# Fitting a nanobody to a bacterial stress-response A/B barrel protein

The site on this bacterial stress-response A/B barrel domain-containing protein poses a mixed chemical problem. Methionine, leucine, proline and isoleucine offer a nonpolar surface, but lysines and acidic residues lie close by. A binder has to cover the greasy parts without stripping water from charges it cannot pair.

Target sequence: MLDHYVMFKLKAEYKKDLGEIVKQLKQLQKDVPAIKYSEVLVDQLHGPNSFDVMFHIRVANKETFKKDYMLHPKHIPVQKYIEARVCGIADIDVES

Starting nanobody: EVQLVESGGGLVQAGGFLRLSCELRGSTFSNYIMAWFRQAPGKEREFVAGMFPDGDTAEFVKGRFTISRDNAKSTVYLQMSSLKPEDTAIYFCARIKPDGGSGSSIFDIYWGRGTQVTVSS

In silico complex, binder last:
Amino acid sequence: MLDHYVMFKLKAEYKKDLGEIVKQLKQLQKDVPAIKYSEVLVDQLHGPNSFDVMFHIRVANKETFKKDYMLHPKHIPVQKYIEARVCGIADIDVES
Amino acid sequence: EVQLVESGGGLVQAGGFLRLSCELRGSTFSNYIMAWFRQAPGKEREFVAGMFPDGDTAEFVKGRFTISRDNAKSTVYLQMSSLKPEDTAIYFCARIKPDGGSGSSIFDIYWGRGTQVTVSS
């Protein structure tokens, strides 16, 4: 299994869009069959080192992530929406 | 100057076949995903198929559309079979530079002008 974790920090003017971002991220589980499990976590402490939201997905392996998730036609618009609104992105990928 | 030159669109009956071509000028395939998107009237562009620099493919019109590449001609193809009226759209060639290692973002999409595909019932 491959676990992909990505965190987003929103630009100040787009913090109001967090709810829509969460909605779109949750919808990916329904739209992308390769996703075996997902979760969306929203930051609660709002410290100087905090991001605003974390998205976690689990897929079968690295090949599935590349070929069936990354360029999926339902994923690309979500990624473009989020990219326009963030000032920070971090990720980690763990295969087990 | 980078150019993407699409050709091969047209009118075809349902069940038919088309092959779209996209010649890449002013650039190489190295480090780029070459892709096809489509846009039906009133809809957003949607990803159809792509080919990674290493030749791996991602194809989302299951069993009907196949992407291929001729490196000597700097040309990427979309072979379309068993066409249906819902495949009617403008088809765009695209050059995508993914971000570094993880592939978690898609930053730089360079678009062609598009070629119309119309599938009649």

Numbering runs sequentially along each chain and follows no antibody scheme. All structures and binding outcomes here are predicted by computation, not measured.

At the start, binder I33 in CDR1 and framework residues F37, F47 and F60 cover the patch around target L71, P73 and I76. CDR2 meets target K66 and K67, while CDR3 reaches target E83 and D91. Each design mutates the template, meaning the best design so far.

## Design 1

The mutations are D to S at position 56 in CDR2 and F to L at position 107 in CDR3. The design ranks worse and yields no reliable pose. In the template, D56 forms a salt bridge with target K66, and F107 rests against target E83. The lost charge pair is a plausible cost.

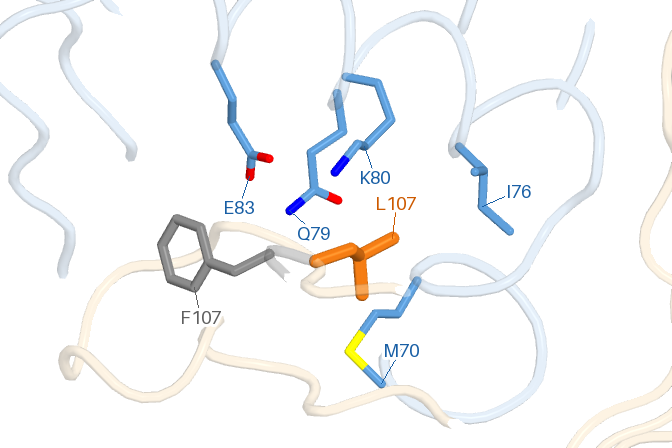
F to L at position 107 near target I76, Q79 and E83, with the old side chain gray, the new one orange and target residues blue. Only one of the repeated predictions is pictured each time, with dashes for its possible hydrogen bonds; a bond that most other predictions lack is treated as absent in the text.

## Design 2

D to S at position 56 returns, now with G to I at position 103 in CDR3. The modelled interaction gets weaker, and the binder's placement becomes uncertain. The bridge to target K66 is again removed, and isoleucine may crowd a spot where glycine only grazes target F65 and M70.

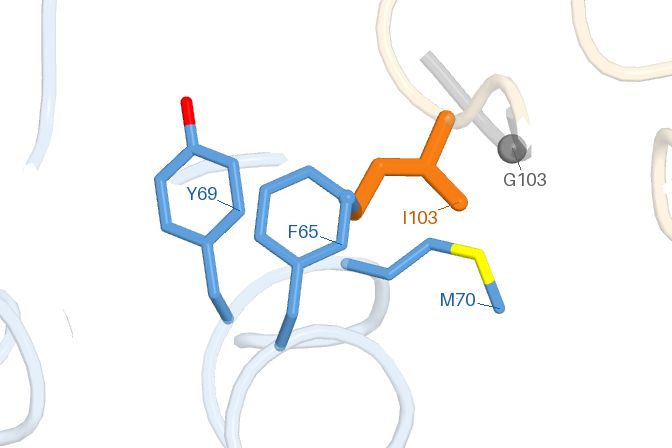
G to I at position 103, beside target F65, Y69 and M70.

## Design 3

Within CDR3, G to T at position 101 accompanies F to L at position 107. The modelled interface improves, and this becomes the template. Neither residue at 101 holds a steady contact, while L107 lies against target Q79 instead of E83. Either mutation could supply the gain, but leucine's acceptability here points suspicion at S56 in design 1.

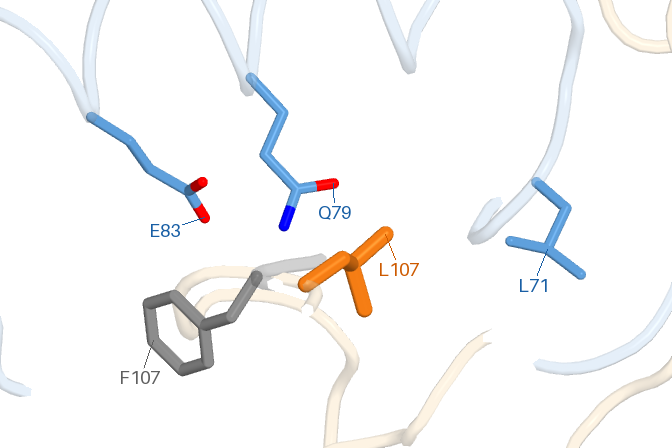
F to L at position 107, with target L71, Q79 and E83.

## Design 4

F to I at position 29 in CDR1, with S to G at position 102 in CDR3, is predicted to diminish binding. Binder S102 leans on target F65 and hydrogen-bonds to target D91, whereas glycine merely brushes F65. Position 29 has no lasting contact either way, so any effect there is probably on the nanobody's own shape.

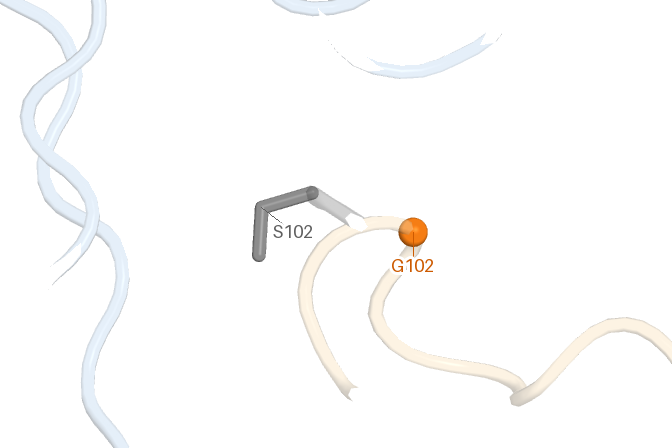
S to G at position 102, with the old binder laid onto the new pose and no target residue near enough to draw.

## Design 5

This design combines D to S at position 54 in CDR2 with S to A at position 104 in CDR3. It ranks far worse, with no dependable pose. Serine cannot reproduce the salt bridge from binder D54 to target K66, and alanine lacks a hydroxyl to offer target D91. Either loss could matter.

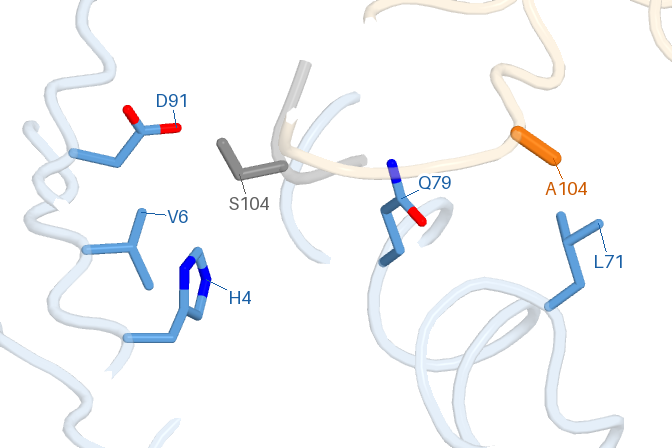
S to A at position 104, laid onto the earlier pose near target H4, Q79 and D91.

## Design 6

With F to S at position 52 in CDR2 and G to S at position 103, the modelled interface deteriorates sharply and no clear arrangement emerges. The template's F52 ring covers target K66, M70 and L71, a surface serine is probably too small to fill. A side chain at 103 may also disturb that residue's backbone hydrogen bond to target Q79.

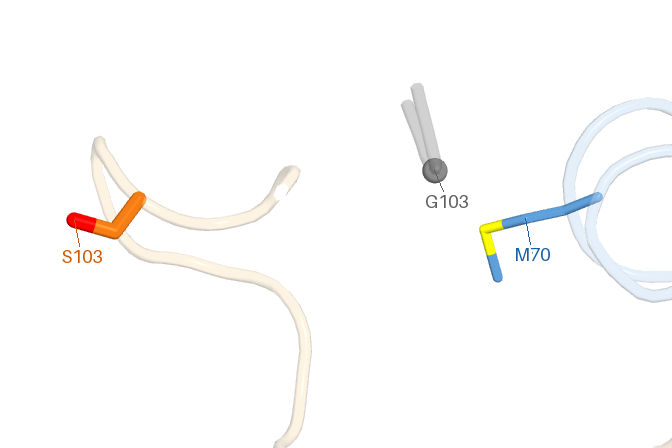
G to S at position 103, laid onto the earlier pose beside target M70.

## Design 7

Next come D to Y at position 56 and S to N at position 105 in CDR3. The modelled interaction gets much weaker, leaving the pose unresolved. Tyrosine has no negative charge for target K66, consistent with the earlier serine results. Binder S105 makes a backbone hydrogen bond to target Q79, which asparagine may or may not preserve.

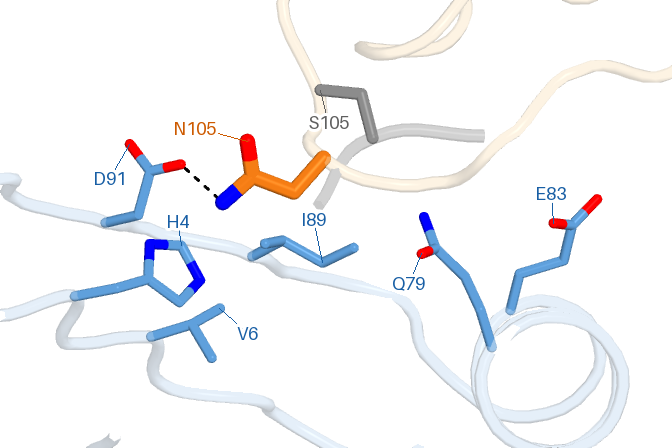
S to N at position 105, among target Q79, E83, I89 and D91.

## Design 8

Two CDR3 mutations, S to H at position 102 and I to N at position 106, are predicted to diminish binding greatly. No trustworthy pose results. Histidine may fit poorly where serine meets target F65 and D91. Binder I106 presses against target E83 and makes a backbone hydrogen bond to it, an arrangement asparagine could unsettle.

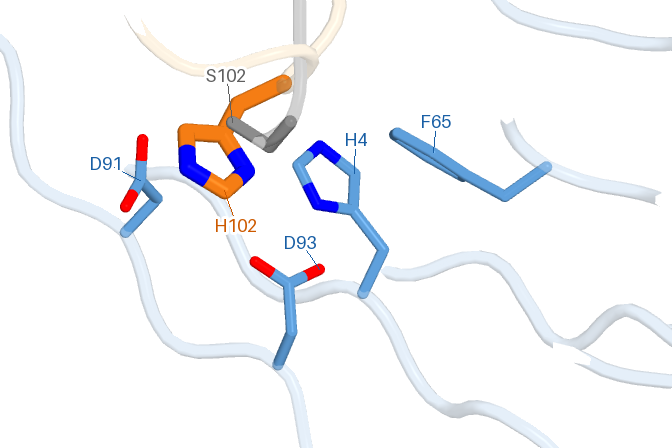
S to H at position 102, near target H4, F65, D91 and D93.

## Design 9

CDR3 receives S to I at position 104 and I to K at position 106. The design ranks better, and both mutations are carried forward. Binder I104 trades the hydrogen bond to target D91 for nonpolar contact with target M70 and a backbone hydrogen bond to target Q79. Binder K106 stays against target E83 but loses the backbone bond. Their opposite charges may help, although no salt bridge appears. The serine hydroxyl at 104 is evidently dispensable here.

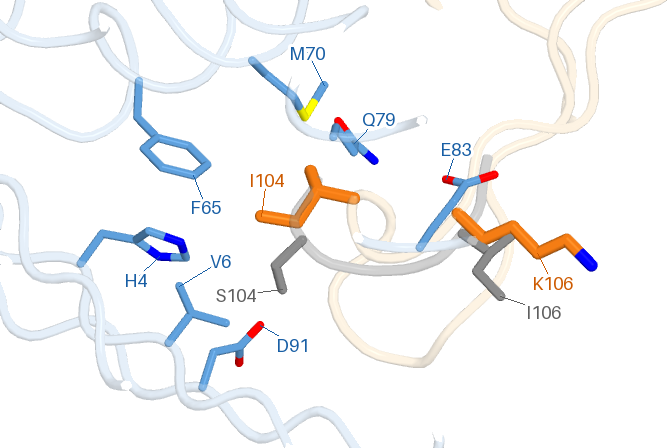
S to I at position 104 and I to K at position 106, with target M70, Q79, E83 and D91.

## Design 10

I to L at position 96, near the base of CDR3, is predicted to boost binding and joins the template. Isoleucine has no steady contact, while leucine just reaches target L71. The gain belongs to this lone mutation, but so faint a contact hardly explains it.

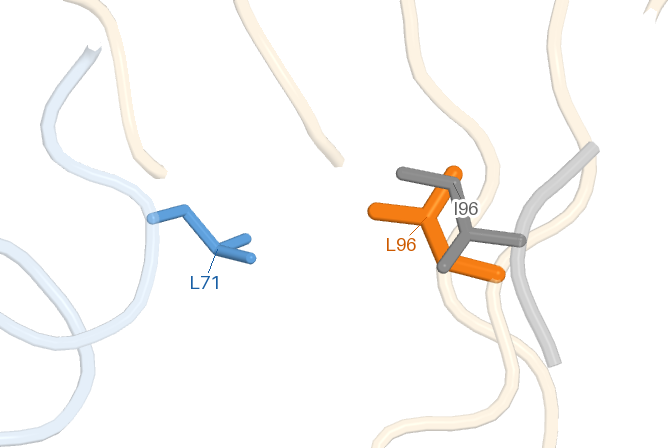
I to L at position 96, beside target L71.

## Design 11

F to L at position 52 is paired with S to G at position 102. The modelled interface deteriorates severely, and the binder finds no convincing placement. The template's S102 now only skims target D91, so the likelier cost is losing the ring spanning target K66, M70 and L71. Being nonpolar may not suffice at 52.

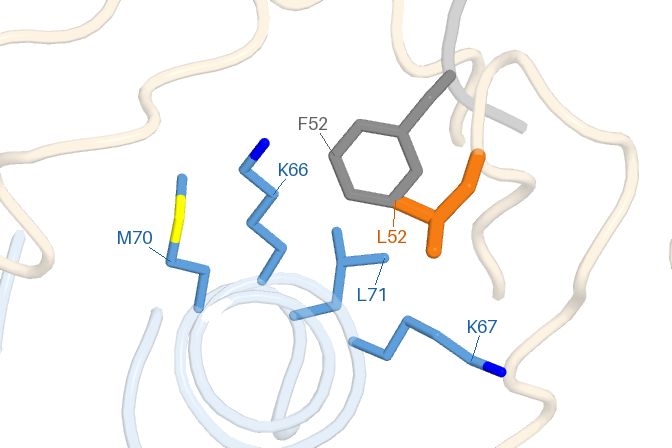
F to L at position 52, with target K66, K67, M70 and L71.

## Design 12

The mutations are T to I at position 57 in CDR2 and S to E at position 105. The design ranks worse. Position 57 grazes target K67 before and after. Binder E105 gives up serine's contact with target I89, gains a backbone hydrogen bond to target Q79, and brings negative charge close to target D91. That repulsion may outweigh even a new salt bridge between binder D56 and target K67.

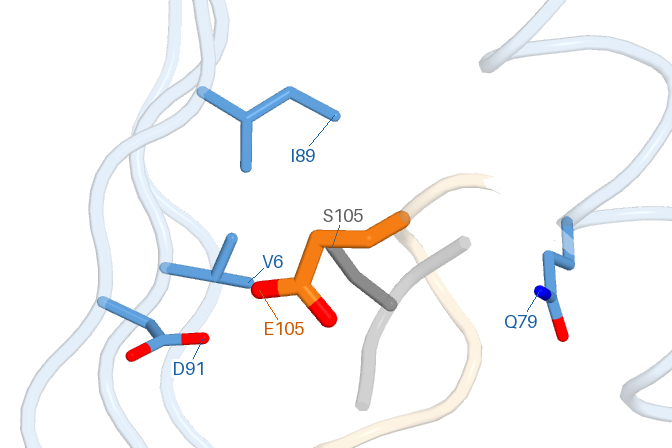
S to E at position 105, near target Q79, I89 and D91.

## Design 13

With F to Y at position 52 and D to P at position 56, the modelled interaction gets far weaker and the pose is undetermined. Proline removes a charge partner of target K66 and restricts the CDR2 backbone. Tyrosine adds a hydroxyl to the ring lying on target M70 and L71. Their effects cannot be separated.

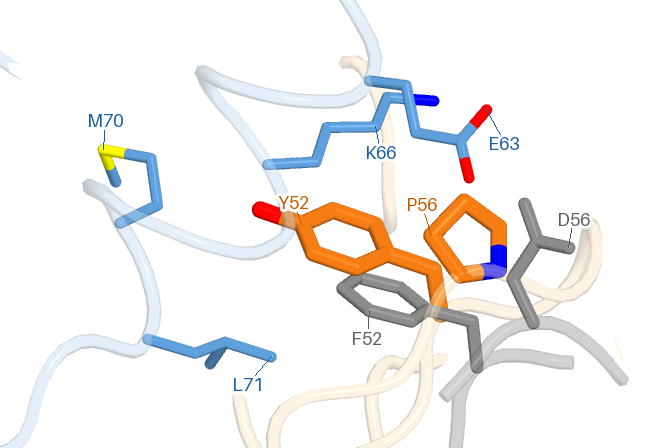
F to Y at position 52 and D to P at position 56, with target E63, K66, M70 and L71.

## Design 14

CDR2 takes D to E at position 54 and A to D at position 58. This ranks far worse and lacks a reliable pose. Glutamate keeps the charge but may be too long for the bridge to target K66. Aspartate may not fit where alanine sits against target K67. Adding acid near a lysine does not guarantee a useful pair.

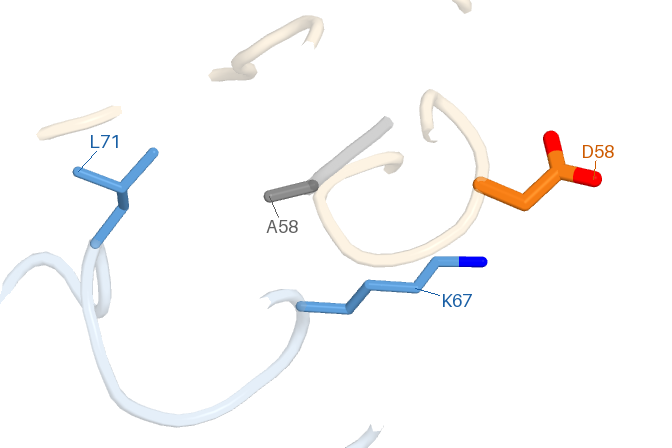
A to D at position 58, laid onto the earlier pose near target K67 and L71.

## Design 15

I to V at position 104 and L to Q at position 107 are together predicted to diminish binding sharply, with no settled pose. In the template, I104 contacts target H4 and M70, while L107 lies on target I76 and makes backbone hydrogen bonds to target K80 and E83. Shortening one side chain and making the other polar probably erodes this packing.

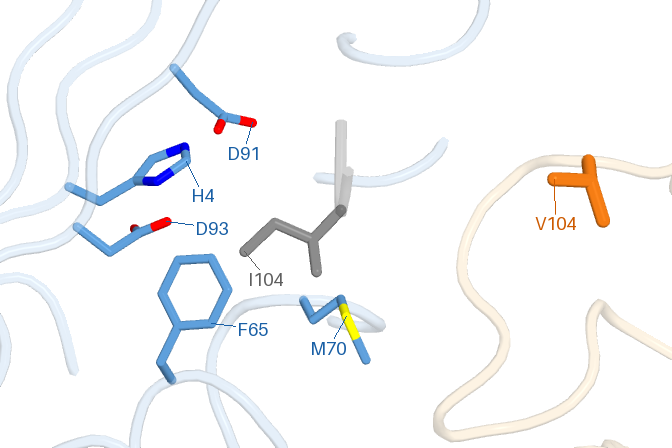
I to V at position 104, laid onto the earlier pose near target H4, F65 and M70.

## Design 16

The only mutation is D to G at position 54. The modelled interaction gets much weaker, and no credible pose remains. This isolates binder D54 as important, most likely through its salt bridge to target K66. Together with the serine and glutamate designs, it suggests that both charge and reach matter.

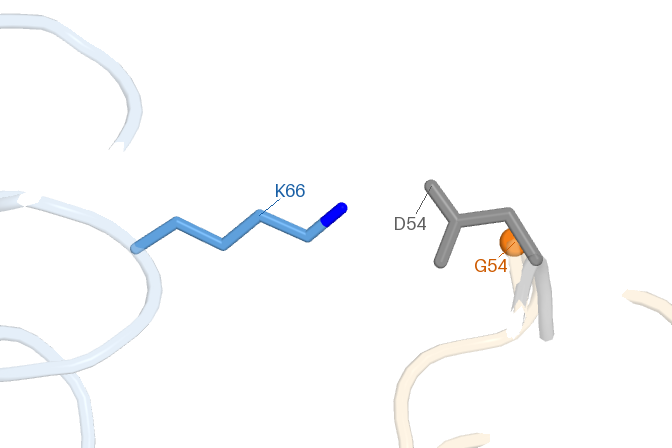
D to G at position 54, laid onto the earlier pose beside target K66.

## Design 17

In CDR3, P to Y at position 98 comes with S to D at position 102. The modelled interface improves, and both enter the template. Where proline has no steady contact, Y98 lies against target M70 and L71 and hydrogen-bonds to the M70 backbone. Position 102 loses its faint touch on target D91. The pose shifts, bringing binder I104 against target C87. Tyrosine looks the likelier contributor, though it is not tested alone.

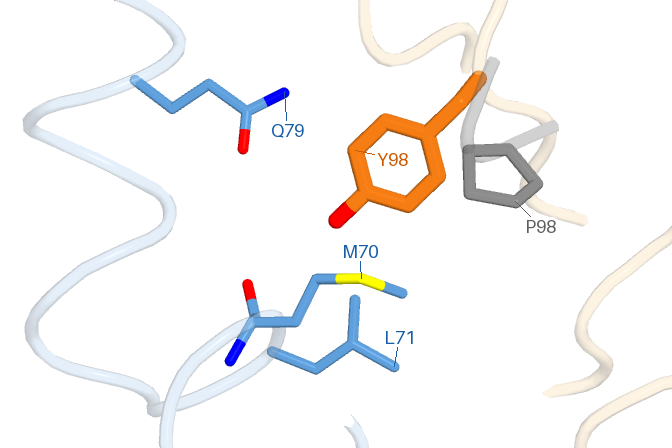
P to Y at position 98, with target M70, L71 and Q79.

## Design 18

T to D at position 57 is combined with L to Y at position 96. The design ranks far worse, and its placement is uncertain. The template's T57 and L96 only brush target K67 and L71, respectively, so lost contacts explain little. Tyrosine may be too bulky for the base of CDR3.

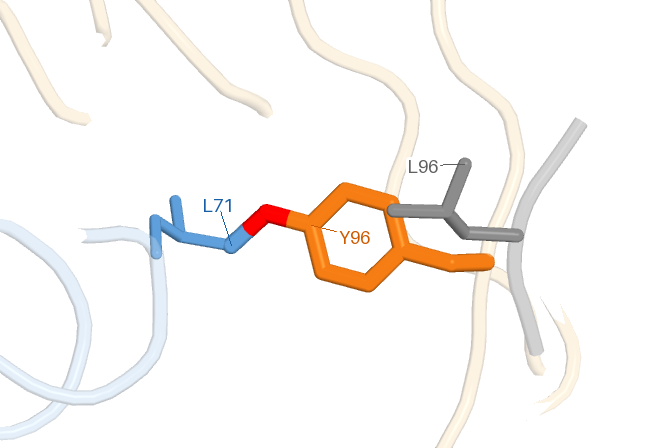
L to Y at position 96, beside target L71.

## What this target wants

Design 17 is the overall best, ranking far better than the start with a confidently predicted interface. It carries L96, Y98, T101, D102, I104, K106 and L107, all in CDR3.

Final sequence: EVQLVESGGGLVQAGGFLRLSCELRGSTFSNYIMAWFRQAPGKEREFVAGMFPDGDTAEFVKGRFTISRDNAKSTVYLQMSSLKPEDTAIYFCARLKYDGTDGISKLDIYWGRGTQVTVSS

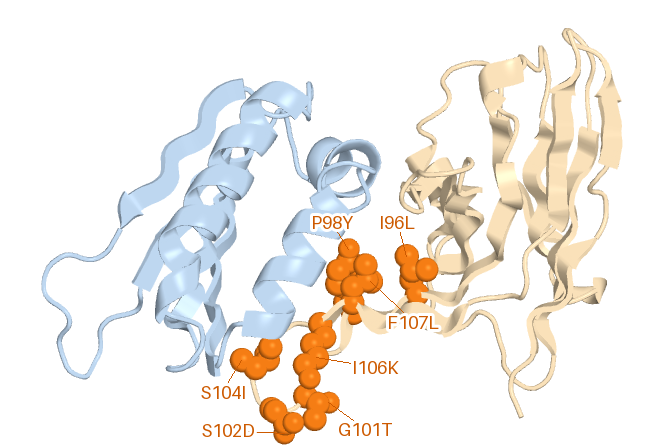
The final complex, with the target pale blue, the binder pale orange and side chains that differ from the start as orange spheres.

The predictions favor a nonpolar, largely aromatic cover for target M70, L71, P73 and I76, supplied by binder I33, F37, F47, F52, F60 and Y98. Of these, only positions 52 and 98 are varied here. Beside that cover, they favor short acidic side chains at binder 54 and 56 for target K66, and a small residue at 58 against target K67.

In CDR3, they favor aliphatic side chains at 104, against target C87 to I89, and at 107, against target I76. Leucine suits 96, and lysine is accommodated at 106 beside target E83.

They disfavor designs that replace either CDR2 aspartate, alter the F52 ring, or put an acid at 105 near target D91. Most of these preferences rest on paired mutations, so the firmest are the two tested alone: D54 and L96.